# Antibody Fv substitutions against a DUF1795 domain-containing protein

Target, a DUF1795 domain-containing protein: METREEEAICQVSDCLQGRIRITLPQGWQRPSNEILARKFPYRTTPQEVFSDTQAEQIITFSLLDKQLQEKQVYTAVREIQRVISHIYPESIREQARMIRIKAGVAGIFAFITGGIREDAYHSMFILSVDEKMLLGSFHLPEGQAESGRKTRMDIMRSIQILNTQKNTEAYKSI

Starting Fv, numbered sequentially along each chain: VH: EVKLLESGGGLVKPGGSLKLSCTASGITLSSRKTSWVRQIPEKRLEWVASINKEGNIYYPDSVAGRFTISRDNVRNILYLQMSSLRSEDTALYYCARGMVLDYWGQGTLVTVSS VL: DIVMTQAAFSNPVTLGTSASISCRSTKSIHFGYFPQSVYWYLQKPGQSPQLLIYQTFKRVSGVPNRFSSSGSGTDFTLRISRVEAEDVGVYYCAQKGKGLTTFGGGTKLEIK

Predicted complex (target, then binder):
């Protein structure tokens, strides 16, 4: 366990309409709709987006309807990596690997795509939530990749899966 | 400021050889993907060679086996060795930076003519 | 292999009006919000190509906001609102496939 004075300043956020809970660095926020439109001008958008104050480091979460059991995570992350390699065939890619976090076993890989002044570092990760695929992505300028890997891992390790059965206990709403 | 300056173009007979150079300043060539792209005068652009920062090299079929891209990381120079030249290789040859080709030199003209 | 197809000429436009330049790709691949990597370049007379749009929708810093890009699948469009005399030149689309860059044939923008 590593601790730093700056990293003790964190904030808890509910994510995916309360399906998971995460801990973000101080100052991270949901970007404005203007920033979201600029960063994700695509047909499909992530279900949840958080960023630092300058919207340079961006993490996303989507709980997809695609079925995923924990034992299938490695095969699934390798298939996603293969699709990414067709979209960005010139990308520089890190090998997919498995990590154990409190929320379960996650598959993760990273890749670098072209940018203007600086290339972009991307990381994608998946884990099983309710036997469905939770798809996460993290991206930032390549020059920030070393510190960004730590930030991504800290956020991933903070993932708390909340009970999906309707908790009729009123205290959940607090 | 990034600058890319191509040189080494000229007139050459079919079957001949020519070596192009691209001198870079303001960027370390080994830190980014670098490419050669040619343009037939007033016509299409055609990518002809790339080397990425890991040293992986790529060519299209039109030049494979005849052209060789290389990089001198100490002198910060990108090269294109061309051999078995044909009239259809006549073009303005650009050096371009990045996976997105965001910066281009001014080009060096290669004319292959009898 | 990917082929990028463009008409050689746009319809001539009056200064201050809109122009659209079309590009068609033979292959479409995407995943979630990661679109195909389609690029737009402008080559003004006597100049080297300059990048306007990368990754389908992202405008390069310093490119006027009257340039925009749209499209998905196999059909892509560069739109120029309020065309100015400096916009004259040849517009190329490009796409990455198999680690390679494939350029369209270019579309010349003309002013009436």
């Amino acid at each position: 366990m590593e601790t730093r004075e700056e990293e003790a300043i964190c904030q808890v956020s509910d994510c995916l309409q309360g399906r998971i809970r995460i801990t973000l660095p101080q100052g991270w926020q949901r970007p404005s709709n203007e920033i979201l439109a600029r960063k994700f001008p695509y047909r499909t958008t992530p279900q949840e987006v958080f960023s630092d104050t300058q919207a340079e480091q961006i993490i996303t979460f989507s709980l997809l309807d695609k079925q995923l059991q924990e034992k299938q995570v490695y095969t699934a992350v390798r298939e996603i990596q293969r699709v990414i390699s067709h979209i960005y065939p010139e990308s520089i890619r890190e090998q997919a690997r498995m990590i154990r976090i409190k929320a379960g076993v996650a598959g993760i890989f990273a890749f670098i795509t072209g940018g203007i002044r600086e290339d972009a570092y991307h990381s994608m990760f998946i884990l099983s939530v309710d036997e469905k695929m939770l798809l996460g992505s993290f991206h930032l300028p390549e020059g920030q990749a070393e510190s960004g890997r730590k930030t991504r891992m800290d956020i991933m390790r903070s993932i708390q899966i909340l009970n999906t059965q309707k908790n009729t206990e009123a205290y959940k709403s607090i | 400021e990034v600058k890319l300056l191509e040189s080494g173009g000229g007139l050459v007979k079919p079957g001949g050889s020519l070596k192009l150079s691209c001198t870079a300043s303001g960027i370390t060539l080994s830190s980014r993907k670098t490419s050669w792209v040619r343009q037939i005068p007033e016509k299409r652009l055609e990518w002809v060679a790339s080397i990425n920062k890991e040293g992986n090299i790529y060519y299209p079929d039109s030049v494979a086996g005849r052209f060789t891209i290389s990089r001198d990381n100490v002198r910060n120079i990108l090269y294109l060795q061309m051999s078995s030249l044909r009239s259809e290789d006549t073009a303005l040859y650009y050096c371009a930076r990045g996976m997105v080709l965001d910066y281009w030199g001014q080009g060096t003209l290669v004319t292959v003519s009898s | 292999d990917i082929v990028m197809t463009q008409a050689a000429f746009s319809n001539p436009v009056t200064l201050g009006t809109s122009a659209s330049i079309s590009c068609r790709s033979t292959k479409s691949i995407h995943f979630g919000y990661f679109p195909q990597s389609v690029y737009w370049y402008l080559q003004k007379p006597g100049q080297s190509p300059q990048l306007l749009i990368y990754q389908t929708f992202k405008r390069v810093s310093g490119v006027p906001n009257r340039f925009s890009s749209s499209g998905s699948g196999t059909d892509f469009t560069l739109r120029i609102s309020r065309v100015e005399a400096e916009d004259v030149g040849v517009y190329y689309c490009a796409q990455k496939g198999k680690g390679l860059t494939t350029f369209g044939g270019g579309t010349k923008l003309e002013i009436k």

All structures and binding effects here are computed and would need experimental confirmation.

## Heavy-chain M99S + light-chain H30A

Heavy-chain M99, in CDR-H3, packs against target E90, I92, T113 and G114, while light-chain H30, in CDR-L1, grazes target I87. The candidate is predicted to bind less tightly than the starting design, which remains the current lead.

S99 only brushes target G114 and D119, A30 makes little contact, and heavy-chain R32 loses its salt bridge to target D119. Lost methionine packing is a plausible cause, although neither substitution is tested alone.

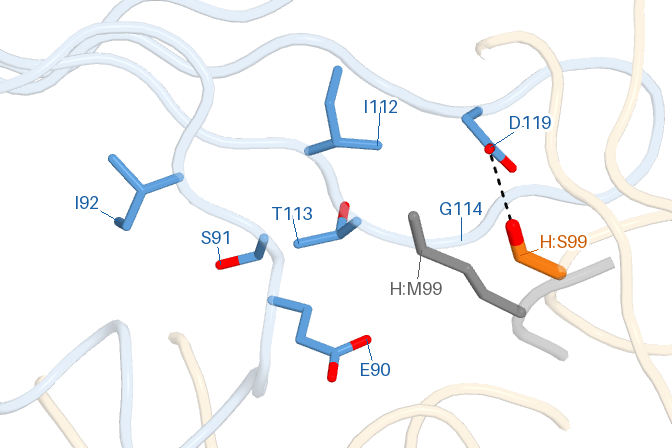
Heavy-chain M99S near target E90, G114 and D119, with the old side chain gray, the new one orange and target residues blue. In every panel, a dashed line is a polar contact in that particular model; a bond that most other predictions lack is treated as absent in the text.

## Heavy-chain M99Q + light-chain Y54L

This candidate replaces the same methionine together with light-chain Y54, a framework residue resting on target I116. Once both substitutions are made, the predicted interaction is severely undermined.

Neither new side chain can be placed reliably, so contacts cannot explain the loss.

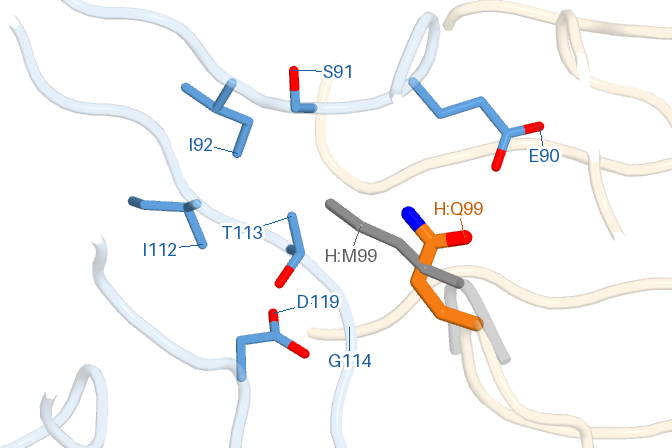
Heavy-chain M99Q with target E90, I92, T113 and G114.

## Light-chain I29V + F57L

Light-chain I29, in CDR-L1, contacts target helix residues H86 and I87, and light-chain F57, in CDR-L2, contacts target P41 and Y42. The modelled hold on the target becomes tighter, making this candidate the current lead.

Both smaller side chains keep their partners, and heavy-chain E54 gains a salt bridge to target R93. Reduced bulk may let the Fv settle differently, though the local contacts offer no clear explanation.

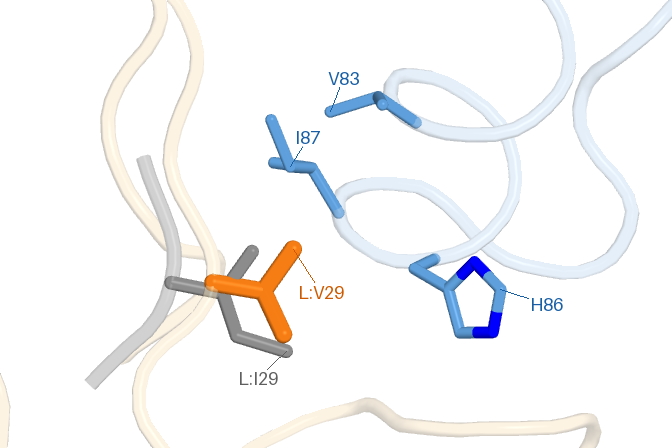
Light-chain I29V with target V83, H86 and I87.

## Heavy-chain M99R + light-chain P35S

Heavy-chain M99 now lies against target I112, G114 and D119. Light-chain P35, in CDR-L1, touches target Y42 and hydrogen-bonds through its backbone to target Y88. In predicted binding, the pair roughly matches the current lead and is not retained.

R99 hydrogen-bonds to the target E90 backbone and takes over the D119 salt bridge from heavy-chain R32, but approaches the like-charged target R93. S35 loses the proline's packing. These gains and losses may cancel.

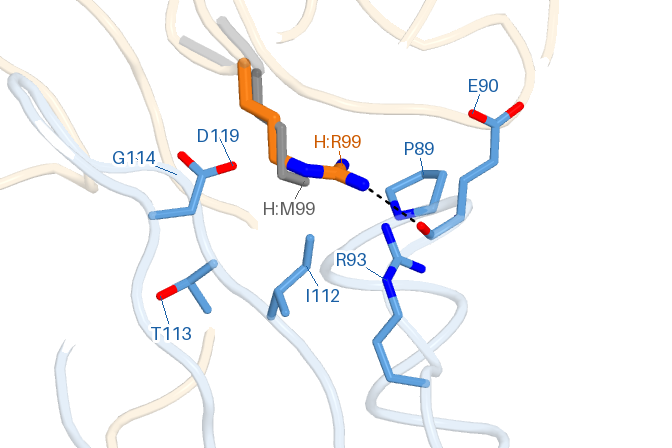
Heavy-chain M99R with target E90, R93 and D119.

## Light-chain Q55V

Light-chain Q55, in CDR-L2, forms hydrogen bonds with target Y42, T113 and G114. Valine is expected to render the Fv less potent at binding, so glutamine stays.

V55 makes no stable target contact. Its short, nonpolar side chain cannot form hydrogen bonds, which probably accounts for the loss.

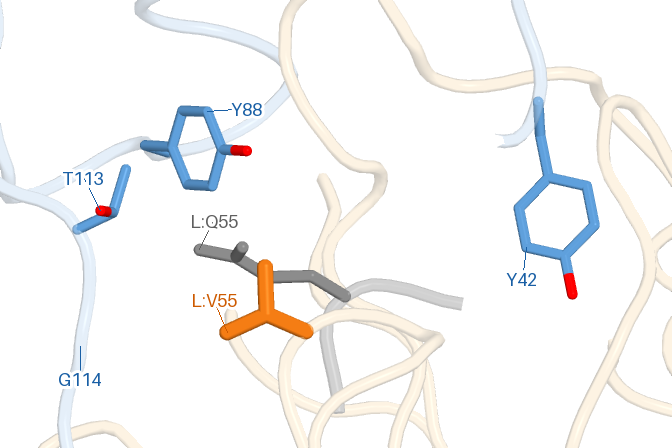
Light-chain Q55V with target Y42, T113 and G114.

## Heavy-chain M99R + light-chain F34Y

M99R returns alongside a substitution at light-chain F34, a CDR-L1 residue nestled among target I84, Y88, F111, H122 and M124. The candidate shows a predicted affinity gain and becomes the current lead.

Y34 keeps those contacts and adds a hydrogen bond to target H122, while R99 forms salt bridges with target E90 and D119. The added hydroxyl may suit this partly polar pocket, but the arginine could also contribute.

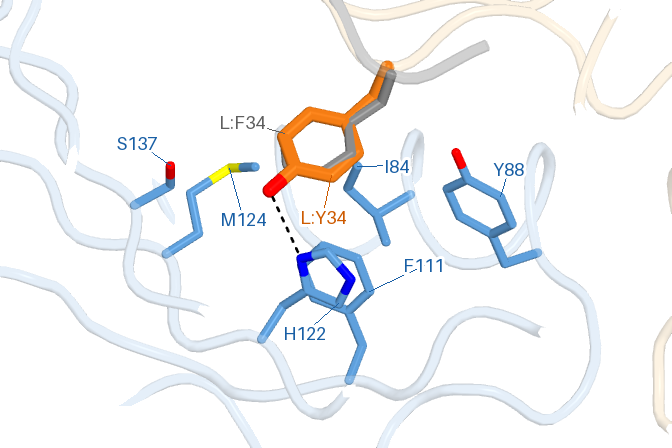
Light-chain F34Y with target Y88, F111, H122 and M124.

## Light-chain Q36P

Light-chain Q36, in CDR-L1, only skims target I87. The proline variant is predicted to bind far more tightly and becomes the current lead.

P36 packs against target Y42, and light-chain H30 now engages target Y42 and R43. Proline restricts backbone motion, so it may hold the loop in a shape that fits this surface.

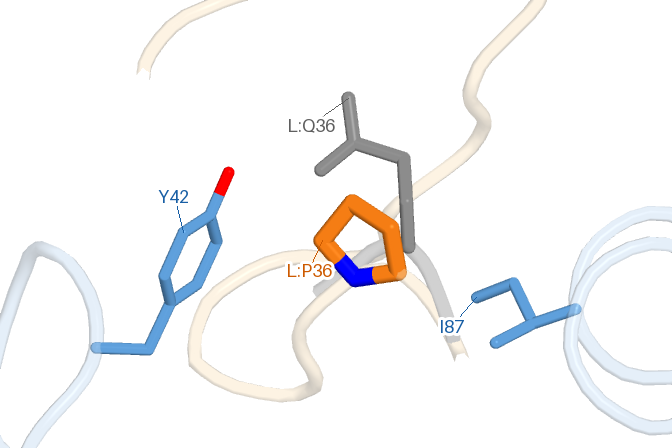
Light-chain Q36P with target Y42 and I87.

## Light-chain F31D + Y33F

In CDR-L1, light-chain F31 occupies a hydrophobic patch of target I80, V83, I84, M124 and L135. Light-chain Y33 contacts target F40 and P46 and hydrogen-bonds to target T60 and S137. With both substitutions made, the computed interaction is greatly weakened.

D31 leaves the patch and just reaches target R43, while F33 shifts to target L135. Exchanging a well-packed ring for a charge is the likely main cost, although it is not isolated.

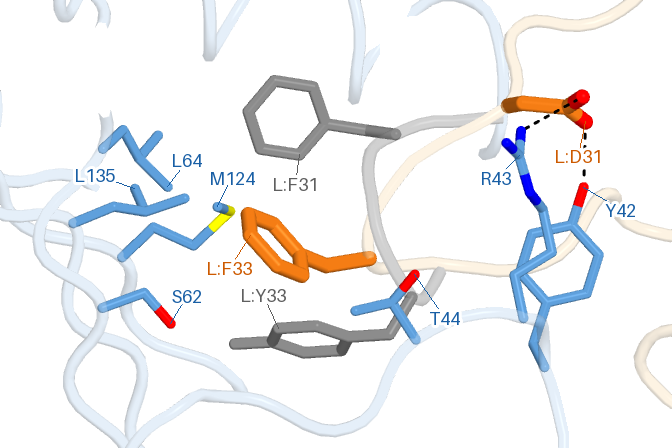
Light-chain F31D + Y33F with target R43, M124 and L135.

## Heavy-chain N52Y + light-chain G32V

Heavy-chain N52, in CDR-H2, lightly touches target R93, and light-chain G32, in CDR-L1, grazes target Y42 and R43. The predicted effect is a looser hold than that of the current lead.

Y52 meets target E90 and V32 meets target L135. However, heavy-chain K33 loses its salt bridge to E90, and light-chain H30 loses its packing against target Y42 and R43. The added bulk may displace more useful contacts than it creates.

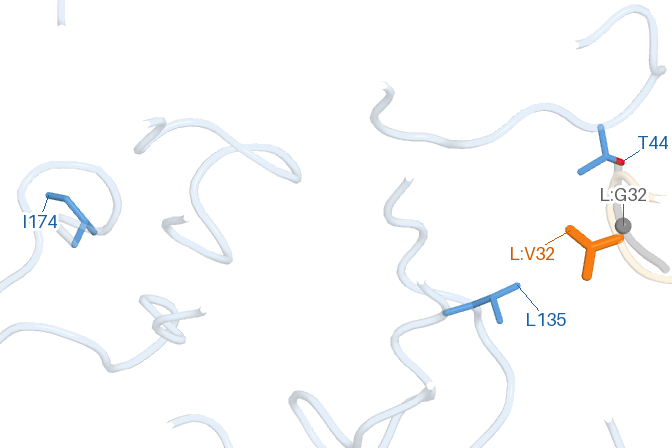
Light-chain G32V with target T44, L135 and I174.

## Heavy-chain D102N + light-chain Y33K

Heavy-chain D102, in CDR-H3, rests against target I116, while light-chain Y33 spans target F40, P46, T60 and S137. This pair underperforms the current lead in predicted binding.

N102 hydrogen-bonds to the I116 backbone. K33 still contacts F40 and bonds to target S137 and H139, but loses P46 and T60. A flexible, charged side chain probably fills this site less well than a ring.

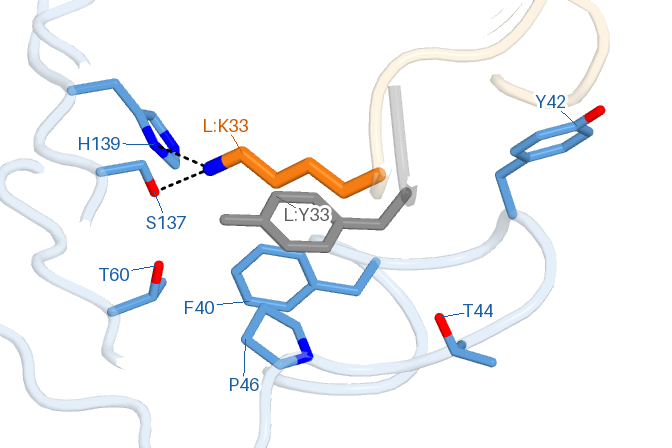
Light-chain Y33K with target F40, P46, T60, S137 and H139.

## Light-chain Y34L + P36R

Light-chain Y34 sits among target Y88, F111, H122 and M124, and light-chain P36 lies against target Y42. The substitutions are expected to make the Fv a much weaker binder.

L34 retains only M124, and R36 makes marginal contact with target I87. Both lost aromatic packing and a less constrained loop could contribute.

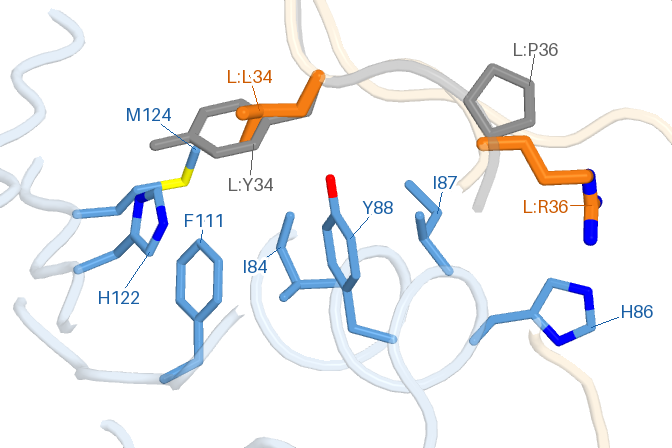
Light-chain Y34L + P36R with target I87, Y88, F111, H122 and M124.

## Light-chain Y34I

Here light-chain Y34, with its ring packing and hydrogen bond to target H122, is replaced alone. The result is a large predicted affinity loss.

I34 touches target I84, Y88 and M124 but misses F111 and H122. Light-chain H30 and P36 also lose their packing against target Y42, suggesting that the ring both fills its pocket and positions the surrounding loop.

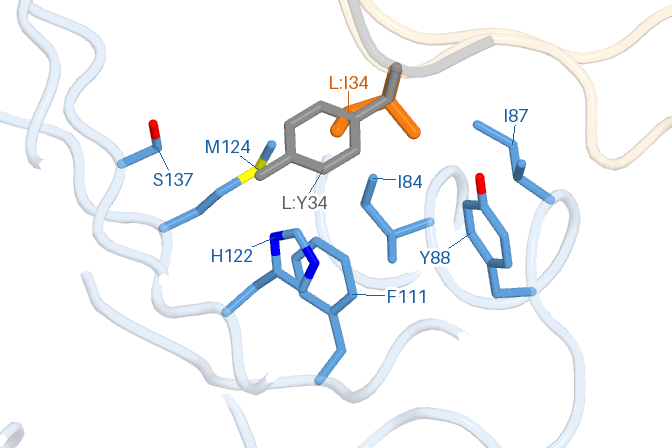
Light-chain Y34I with target I84, Y88, F111, H122 and M124.

## Light-chain P36T

This candidate changes only light-chain P36, which contacts target Y42. The modelled complex is far less tightly bound than that of the current lead.

T36 finds no lasting partner, light-chain H30 loses target Y42 and R43, and light-chain F31 loses target V83. Together with the glutamine and arginine variants, this supports a role for proline in shaping CDR-L1.

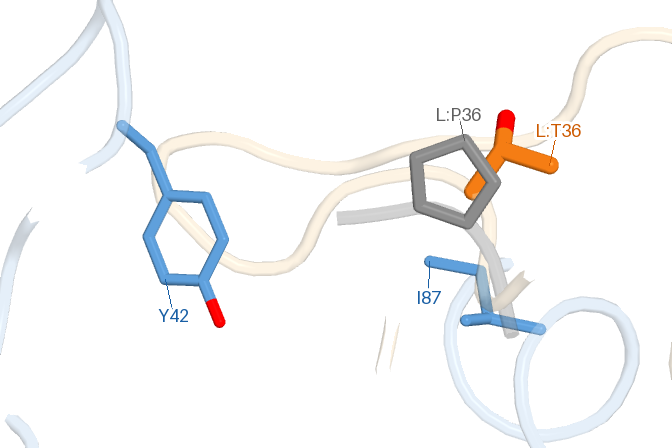
Light-chain P36T with target Y42 and I87.

## Heavy-chain V100P + light-chain P35D

Heavy-chain V100, in CDR-H3, contacts target G114, and light-chain P35 contacts target Y42. Once both are replaced, the predicted interaction is sharply undermined.

P100 moves to target I116, while D35 makes a backbone hydrogen bond to target Y88. Neither D35 nor light-chain H30 packs against Y42. Adding one proline and removing another may distort both loops, and their separate effects are unresolved.

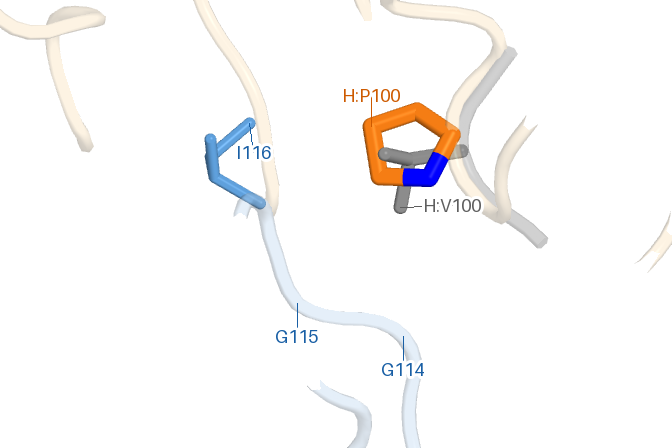
Heavy-chain V100P with target G114, G115 and I116.

## Heavy-chain N52W + light-chain S37Y

Heavy-chain N52 has only slight contact with target R93, while light-chain S37, in CDR-L1, hydrogen-bonds to the target I87 backbone. The computed hold on the target is much looser.

W52 packs against target E90 and R93, and Y37 trades the serine's hydrogen bond for contact with target Y88. One or both sites may accommodate large rings poorly, though the contacts do not explain the size of the loss.

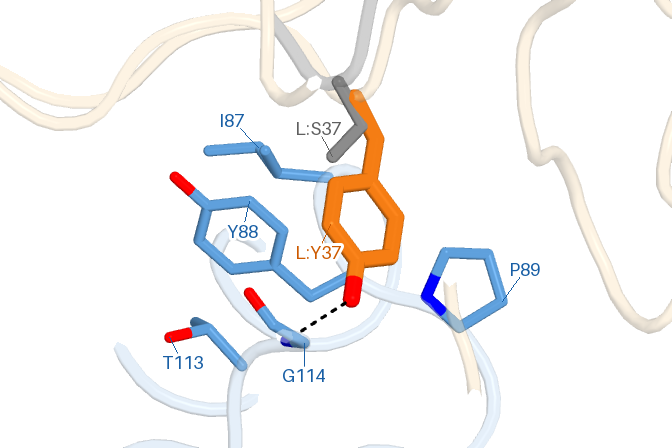
Light-chain S37Y with target I87, Y88 and P89.

## Heavy-chain D102N + light-chain Y33F

Heavy-chain D102, beside target I116, again becomes asparagine, while light-chain Y33 loses the hydroxyl that bonds to target T60 and S137. The pair about matches the current lead in predicted binding and is not adopted.

N102 again bonds to the I116 backbone, and F33 keeps target F40 and P46. Because the weaker Y33K candidate also carries D102N, the comparison favors phenylalanine over lysine. The ring appears more important than its hydroxyl, although D102N could mask a cost.

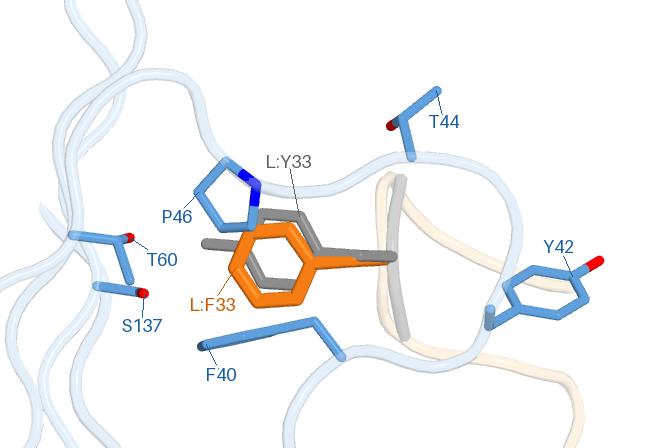
Light-chain Y33F with target F40, P46, T60 and S137.

## Final design: heavy-chain M99R + light-chain I29V + F34Y + P36 from Q36P + F57L

The best design carries heavy-chain M99R and light-chain I29V + F34Y + Q36P + F57L. It is predicted to bind far better than the starting Fv, with a confidently modelled interface.

Final sequence: VH: EVKLLESGGGLVKPGGSLKLSCTASGITLSSRKTSWVRQIPEKRLEWVASINKEGNIYYPDSVAGRFTISRDNVRNILYLQMSSLRSEDTALYYCARGRVLDYWGQGTLVTVSS VL: DIVMTQAAFSNPVTLGTSASISCRSTKSVHFGYYPPSVYWYLQKPGQSPQLLIYQTLKRVSGVPNRFSSSGSGTDFTLRISRVEAEDVGVYYCAQKGKGLTTFGGGTKLEIK

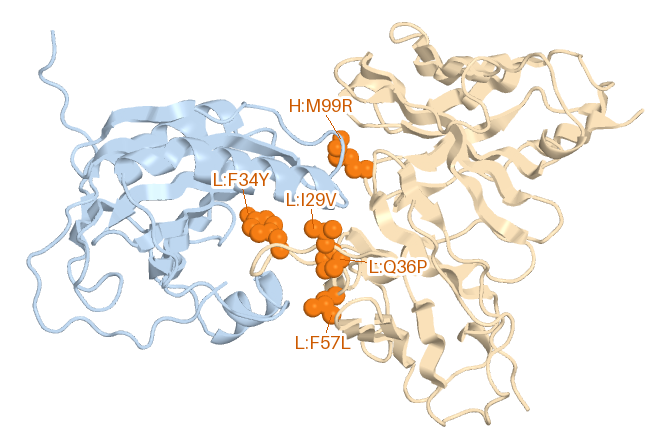
The final complex, with the target pale blue, the Fv pale orange and substituted side chains shown as orange spheres.

The predictions favor an interface built around light-chain CDR-L1. Its preferred side chains are a large hydrophobe at 31 for the patch around target I80 and M124, an aromatic ring at 33 against target F40 and P46, and another at 34, where tyrosine can bond to target H122. Proline at light-chain 36, beside target Y42, has the clearest support from single substitutions. Smaller hydrophobes suffice at light-chain 29 and 57.

Around this core, the predictions favor hydrogen-bonding glutamine at light-chain 55 and a long side chain, such as arginine, at heavy-chain 99 near target I112 and D119. In the final model, heavy-chain R32 bonds to the backbone of target G115–R117, and heavy-chain K33, K53 and E54 pair with target E90, E142 and R93, respectively.

The predictions disfavor aliphatic residues at light-chain 34, loss of light-chain P36, and valine at light-chain 55. Paired substitutions also argue, less conclusively, against charge at light-chain 31, 33 or 35, serine or glutamine at heavy-chain 99, proline at heavy-chain 100, and added bulk at heavy-chain 52 or light-chain 32 and 37.